Mutating a Minibinder Against MobB

The starting design is a 79-residue minibinder that lays its first helix along a largely hydrophobic surface of molybdopterin-guanine dinucleotide biosynthesis protein MobB, from Bacillaceae. None of these binders has been made or tested, and every structure and outcome is a computed prediction.

Target sequence: MQICQIAGYKNTGKTTLMNQLIHYFSAQNLKVASLKHHGHGGEPDKVRGSDSSKHLESGSLMSGVQGEEQTQLTLQMPFELETLVNLYEKFPLDLLLIEGYKKAHYRKIVLIKNEAEVSLLREISNIIAIGTWDMKWLENQEYPVFDMNHLHKDISALADYIRRDF

Starting binder: MTEKQRKLARKFLKMLLRLARKLMRKDLREKRKKYRKLRRQGGKGMSIEEIDAKLAQVEKDKKDHEKSYKKSMEEAEKI

This is the structural model for those sequences.
């Protein structure tokens, strides 16, 4: 299994890039998994008033929802990123895409929205490419830079670049 | 975590690791079947040498996964 992170501050387009890469790689018949860091503190957003949310609020340590084609399990306990990654690696998966966890050391794409965010590049390890909405802030970078405004046009070239070391 | 949460976390991770092992073993069996079939058909766009390299890789992946599985089971006990 290969691993790539998508890192950046709030509202930089991480989810947009995640969804387009997931779609593109899945269309190539890769077995893609994803993981997201909830960066706003507390717990992930719940569907308010759902029966599963009520079970957890009532004190269940674990709650499940079984559909026809999908199973959801929610546990009232934290896991470290390495524990979750090691778990994913035991499944027959080709690629894990991780949204967030900017302090982790996996190979990553960093998204930069503006000039004020350029300093993040000095705090992040294992950068393979930088994405931005305005190319003028990232001239003379040692990493490949791509324009998020052209993502639909350039997604295949970006995906091939991510895969070059697989 | 509380001790109750630790016990549940260990049991849950071990359950998922066992499921993952079952799914990986199935995947590797299907890959071996695929390449054995191609070899019987005379390669069909792959050389016999390439097919035999793929079969060897399947056996290596199986061995590497079993070692990695044992380590993850041991780490789950330490939660």
């Amino acid at each position: 299994m290969q691993i790539c992170q998508i890192a950046g501050y709030k509202n930089t387009g991480k989810t947009t890039l995640m969804n387009q890469l997931i779609h593109y790689f899945s269309a190539q018949n890769l077995k893609v998994a994803s993981l997201k860091h909830h960066g706003h503190g507390g717990e992930p957003d719940k569907v308010r008033g759902s029966d599963s949310s009520k079970h957890l609020e009532s004190g269940s340590l674990m709650s499940g929802v079984q559909g026809e084609e999908q199973t959801q399990l929610t546990l009232q306990m934290p896991f470290e990123l390495e524990t979750l990654v090691n778990l994913y690696e035991k499944f027959p998966l080709d690629l894990l895409l991780i949204e967030g966890y900017k302090k982790a050391h996996y190979r990553k794409i960093v998204l930069i929205k503006n000039e004020a965010e350029v300093s993040l590049l000095r705090e992040i390890s294992n950068i393979i490419a930088i994405g931005t909405w305005d190319m003028k802030w990232l001239e003379n970078q040692e990493y490949p830079v791509f324009d998020m405004n052209h993502l639909h046009k350039d997604i295949s070239a970006l995906a091939d670049y991510i895969r070059r070391d697989f | 975590m509380t001790e109750k949460q630790r016990k549940l976390a260990r049991k849950f991770l071990k359950m998922l690791l066992r499921l993952a092992r079952k799914l990986m073993r199935k995947d590797l069996r299907e890959k071996r079947k695929k390449y054995r079939k191609l070899r019987r058909q005379g390669g069909k766009g792959m050389s016999i040498e390439e097919i035999d390299a793929k079969l060897a890789q399947v056996e290596k992946d199986k061995k590497d996964h079993e070692k990695s599985y044992k380590k993850s089971m041991e780490e789950a006990e330490k939660i």

On helix 1, binder Phe12 rests against target Met62, Leu73 and Leu75, while binder Leu13, Leu16 and Leu17 gather around target Leu87. Farther along, the helix meets target Phe91 and Pro92. From helix 2, binder His65, Ser68 and Ser72 hydrogen-bond to target Lys90. All mutations below are in the binder.

1. What happens with L23I and D27Y, in helix 1? Leu23 lies against target Phe91 and Pro92, and Asp27 touches Pro92 and forms a salt bridge with target Lys31. The mutant ranks lower than the start and cannot be placed confidently. Tyrosine lacks the charge for that bridge, though isoleucine's different branching may also matter.

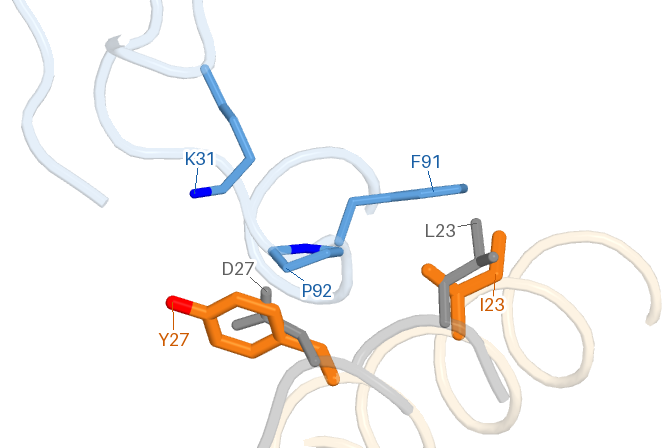
L23I and D27Y near target Lys31, Phe91 and Pro92, with old side chains gray, new ones orange and target residues blue. In every panel, a dashed line is a polar contact in that particular model; the text goes by what most predictions agree on, which may be fewer bonds.

2. How do L19F and A20L fare? Leu19 has no steady target contact, while its helix 1 neighbor Ala20 sits against target Lys90 and Phe91. The pair is predicted to be deleterious, and no reliable complex emerges. Leucine may need more room than alanine's site offers, but phenylalanine could share the blame.

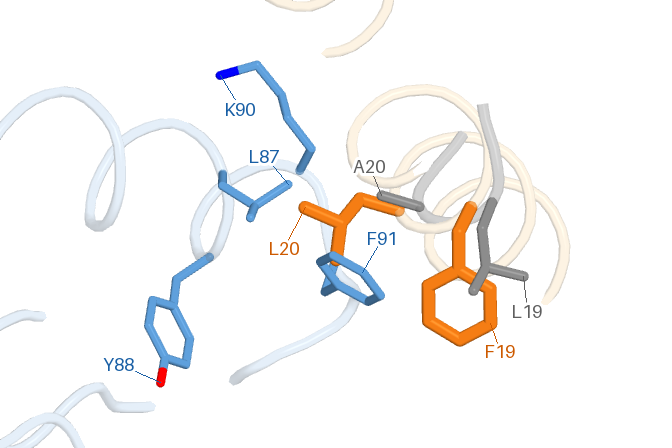
A20L and L19F, laid onto the earlier pose, near target Leu87, Tyr88, Lys90 and Phe91.

3. What about Q5L, F12E and A20H together? Gln5 hydrogen-bonds to the backbone of target Gln76, Phe12 covers target Met62, Leu73 and Leu75, and Ala20 meets target Lys90 and Phe91. This mutant ranks far lower, with its placement uncertain. Burying a charge among hydrophobic side chains is probably costly, and the other mutations remove a polar group and add bulk.

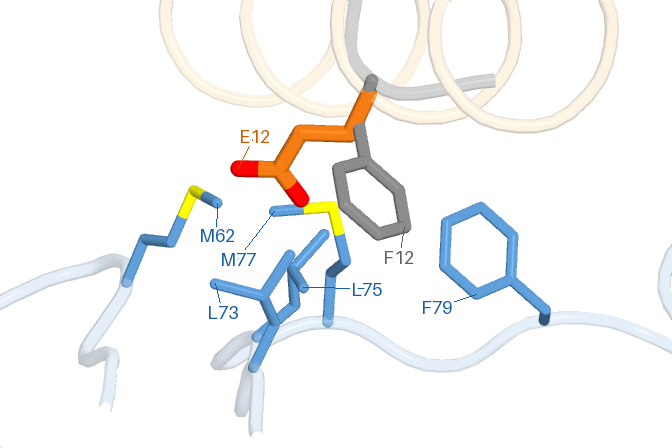
F12E, laid onto the earlier pose, among target Met62, Leu73, Leu75, Met77 and Phe79.

4. Where do L13E, L17Y and Y69E lead? Leu13 contacts target Thr83 and Leu87, Leu17 contacts target Leu87 and Lys90, and Tyr69, on helix 2, only grazes Lys90. They are predicted to weaken binding, leaving no dependable model of the interface. Glutamate beside Leu87 is a plausible cause, though untested alone.

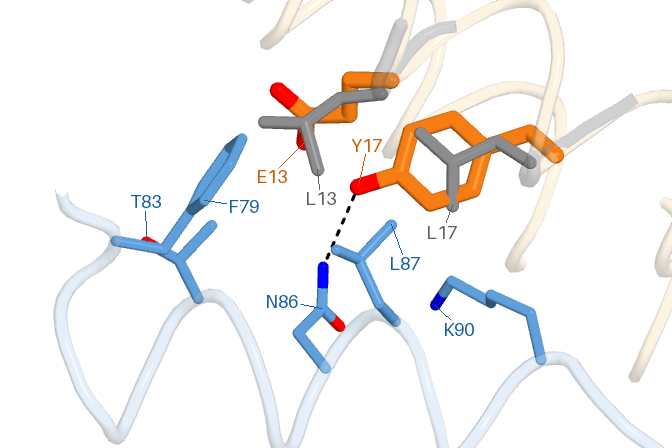
L17Y and L13E near target Phe79, Thr83, Asn86, Leu87 and Lys90.

5. What does H65Y do by itself? His65, on helix 2, leans on target Lys90 and hydrogen-bonds to its backbone. The mutation is predicted to be beneficial, and this mutant becomes the best design so far. Tyrosine keeps both interactions, so the contacts alone do not explain the gain. Its larger ring may fit better along the lysine's hydrocarbon stem.

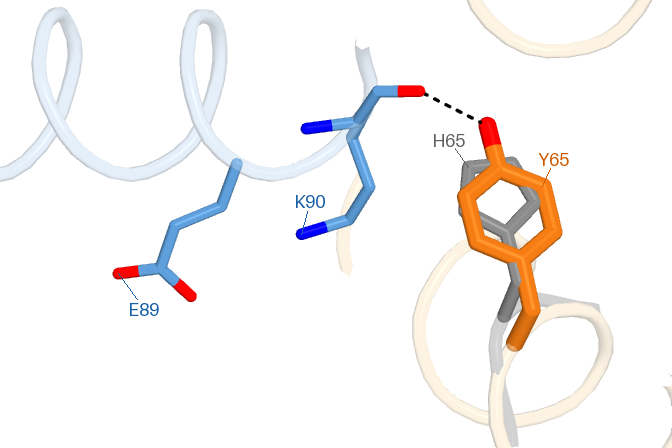
H65Y beside target Glu89 and Lys90.

6. With Tyr65 in place, what comes of A20M and S72F? Ala20 adjoins target Lys90 and Phe91, and Ser72 now hydrogen-bonds to target Asn86 as well as Lys90. The prediction is strongly damaging, with no trustworthy binding arrangement. Both mutations add bulk near Lys90, and phenylalanine cannot replace serine's hydrogen bonds, so either could be responsible.

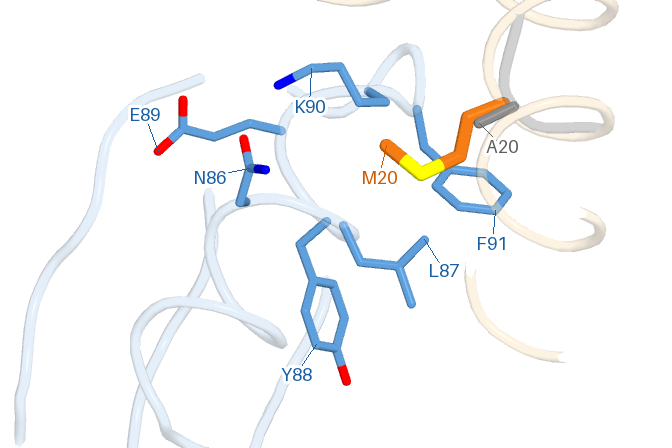
A20M, laid onto the earlier pose, beside the target stretch from Asn86 to Phe91.

7. How does helix 1 respond to L8A, L16A and A20G? Leu8 rests on target Leu61 and Met77, Leu16 on target Leu87, and Ala20 on target Lys90 and Phe91. The mutant ranks higher, and all three mutations are carried forward. Ala16 still reaches Leu87, while Ala8 and Gly20 merely brush their old partners. Binder Gln5 gains target Met77, Leu13 shifts from target Leu87 toward Phe79 and Thr83, and Phe12 loses target Leu73. Smaller side chains may let the helix settle differently, although their separate shares are unknown.

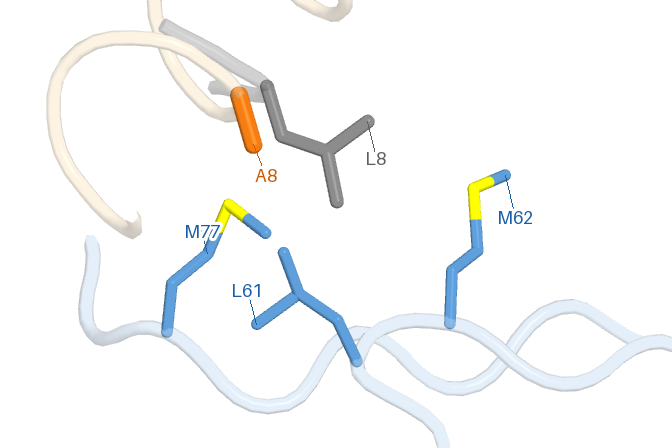
L8A near target Leu61, Met62 and Met77.

8. What follows from F12L and A16G? Phe12 now lies against target Met62, Leu75 and Phe79, and Ala16 against target Leu87. Binding is predicted to weaken greatly. Leu12 keeps Met62 and Leu75 but trades Phe79 for Met77, and Gly16 only skims target Leu87 and Phe91. Binder Gln5 loses target Met77 and Leu13 loses Phe79, although Tyr69 gains target Lys90. The pair probably leaves the hydrophobic interface underfilled, and another glycine may loosen the helix.

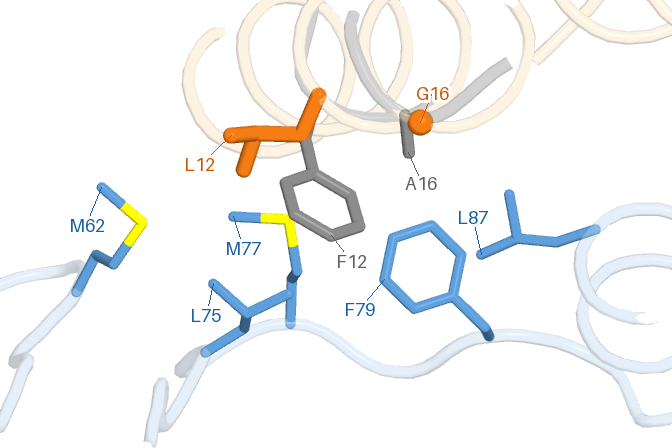
F12L and A16G near target Met62, Leu75, Met77, Phe79 and Leu87.

9. Does Q5K change the picture? Gln5, early in helix 1, hydrogen-bonds to the backbone of target Gln76 and touches target Met77. The mutant ranks below the best design so far. Lysine preserves the hydrogen bond but lies against target Leu61 instead of Met77, and binder Phe12 loses target Met62. The longer, charged side chain may seat this end of the helix less well.

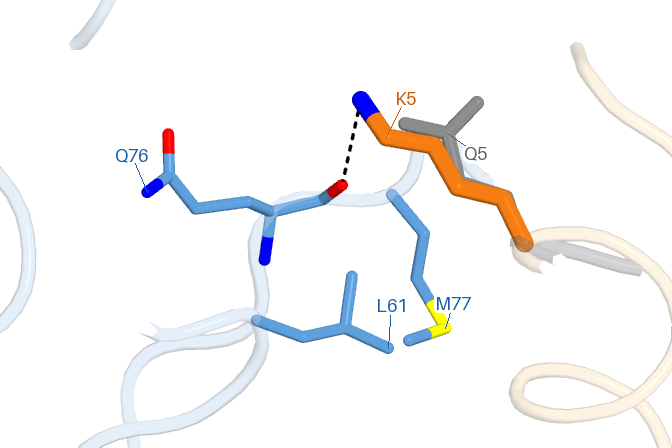
Q5K near target Leu61, Gln76 and Met77.

10. What is the effect of M1L, Y69E and E75V? Met1, in the opening loop, touches target Pro78. On helix 2, Tyr69 and Glu75 have only glancing contact with target Lys90 and Asn86, respectively. The combination is predicted to be highly deleterious, and the binder's position becomes unclear. These few contacts do not explain so large a drop. Y69E has now appeared in two lower-ranking mutants, but never alone.

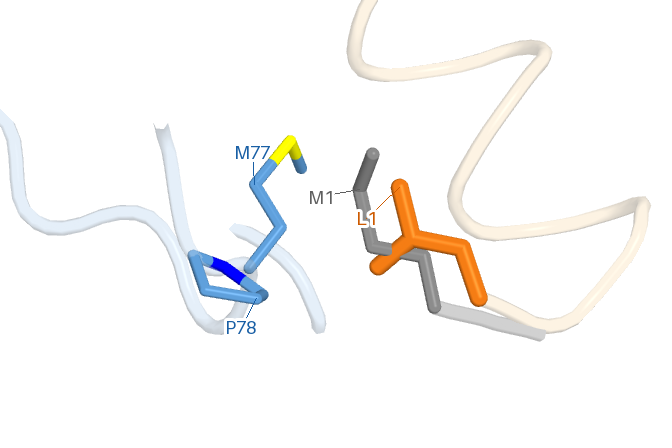
M1L beside target Met77 and Pro78.

11. What if Y65H restores the original residue? Tyr65 lies along target Lys90 and hydrogen-bonds to its backbone. This mutant ranks far lower. Histidine makes the same interactions, while the distant binder Gln5 loses target Met77. Tyrosine is thus preferred in both backgrounds, perhaps because it steadies the binder as a whole.

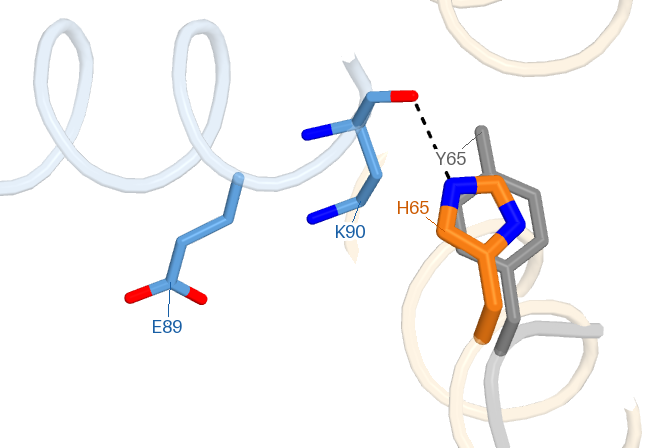
Y65H beside target Glu89 and Lys90.

12. How do K4S, A16L and G20Q work out on helix 1? Lys4 grazes target Leu61, Ala16 contacts target Leu87, and Gly20 lightly touches target Lys90 and Phe91. They are predicted to be very damaging, and the complex cannot be modelled with confidence. Enlarging positions 16 and 20 together may push the helix off the target, while serine's role is unresolved.

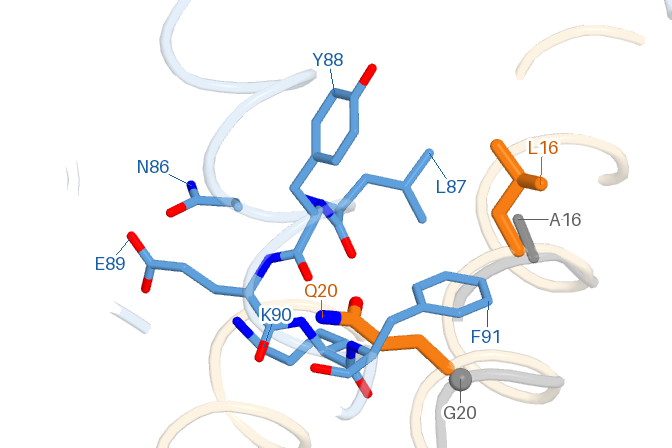
A16L and G20Q, laid onto the earlier pose, beside the target stretch from Asn86 to Phe91.

13. And what of Q5N with F12M? Gln5 engages target Met77 and the Gln76 backbone, and Phe12 covers target Met62, Leu75 and Phe79. A large loss of binding is predicted, with no well-defined placement. Asparagine may be too short for the hydrogen bond, and flexible methionine may be a poor substitute for a broad, rigid ring.

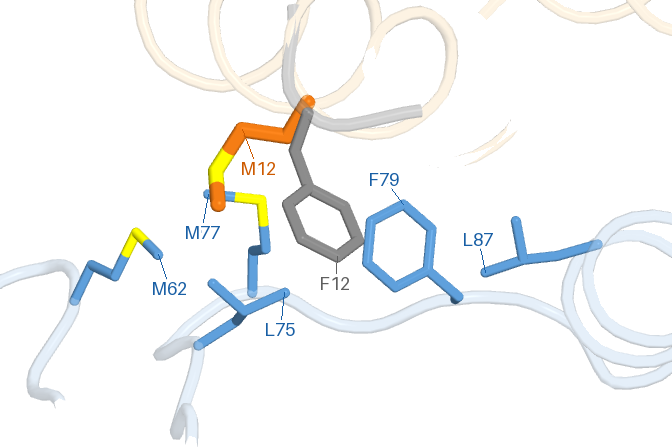
F12M among target Met62, Leu75, Met77, Phe79 and Leu87.

14. What does A16L do alone? Ala16 sits against target Leu87. Restoring leucine is predicted to be deleterious. It still touches Leu87, and binder Leu13 regains that residue while Met1 gains target Met77. However, Leu13 loses target Phe79, and Gln5 loses both Met77 and its hydrogen bond to target Gln76. Extra bulk mid-helix seems to disturb contacts several turns away.

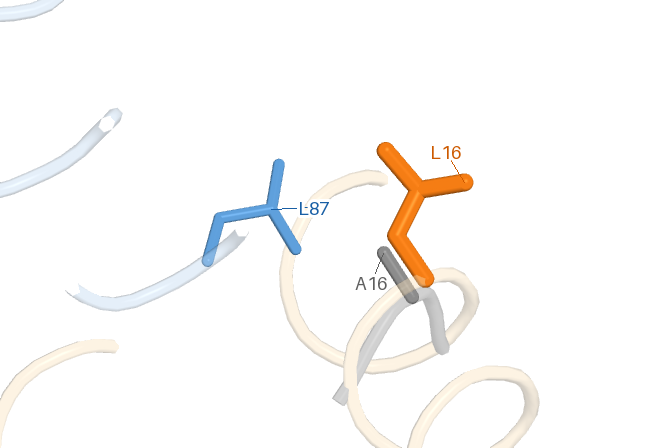
A16L beside target Leu87.

15. How does the pair L17F and Y69I compare? Leu17 contacts target Leu87 and Lys90, while Tyr69 makes only slight contact with Lys90. The pair is predicted to strengthen binding, giving a new best design so far. Phe17 keeps both partners, Ile69 presses against Lys90, and binder Ser72 recovers its hydrogen bond to target Asn86. Binder Phe12 and Ala16 lose target Met62 and Leu87, respectively. Snugger hydrophobic packing around the lysine's stem may outweigh those losses, but neither mutation can claim sole credit.

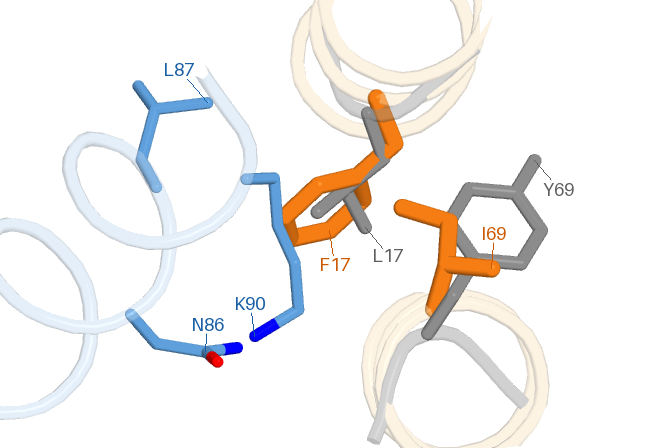
L17F and Y69I near target Asn86, Leu87 and Lys90.

16. What results from G20Y? Gly20, on helix 1, just brushes target Lys90 and Phe91. The mutant ranks far lower, and no credible docking arrangement is found. The helix probably passes too close to the target to admit a ring, consistent with the decline of every mutant carrying something larger than alanine here.

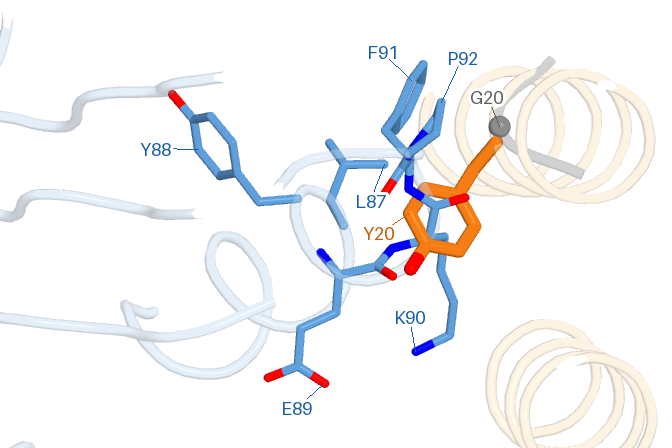
G20Y, laid onto the earlier pose, beside the target stretch from Leu87 to Pro92.

17. What do K4G, I69A and S72L bring? Lys4 skims target Leu61, Ile69 rests against target Lys90, and Ser72 hydrogen-bonds to target Asn86 and Lys90. Together they are predicted to weaken binding sharply, leaving the interface undetermined. Alanine offers less packing, leucine lacks the hydroxyl, and glycine may fray helix 1, so each could contribute.

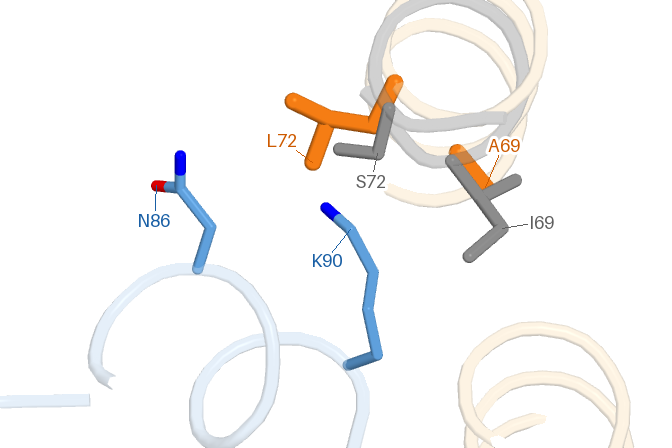
S72L and I69A near target Asn86 and Lys90.

The best design overall is mutant 15, which carries L8A, L16A, L17F, A20G, H65Y and Y69I. It ranks far higher than the start, and its interface is predicted with confidence.

Final binder: MTEKQRKAARKFLKMAFRLGRKLMRKDLREKRKKYRKLRRQGGKGMSIEEIDAKLAQVEKDKKDYEKSIKKSMEEAEKI

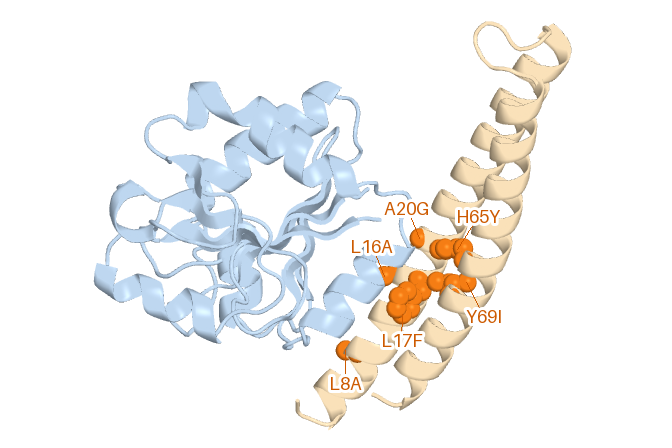
The final complex, with the target pale blue, the binder pale orange and side chains that differ from the start as orange spheres.

What does MobB want from a binder? The predictions favor a hydrophobic helix 1 with bulk in selected places: Phe12 against target Leu73 and Leu75, Leu13 against target Phe79 and Thr83, and Phe17 against target Leu87 and Lys90. They favor alanine at binder position 16 and very little side chain at 20, with Ala8 accepted in the same group of mutations. Binder Leu19, Leu23 and Met24 cover target Phe91 and Pro92. At the ends, binder Gln5 bonds to the target Gln76 backbone, and Asp27 pairs with target Lys31.

On helix 2, the predictions favor surrounding target Lys90, with Tyr65 and Ile69 packed against it and Ser68 and Ser72 supplying hydrogen bonds. Tyrosine at 65 is the clearest single gain.

They disfavor a large residue at binder position 20, leucine at 16, lysine at 5 and histidine at 65. Replacing Phe12 or Ser72, removing the charge at 27, or putting glutamate at 13 or 69 also looks unfavorable, though that evidence comes only from combined mutations.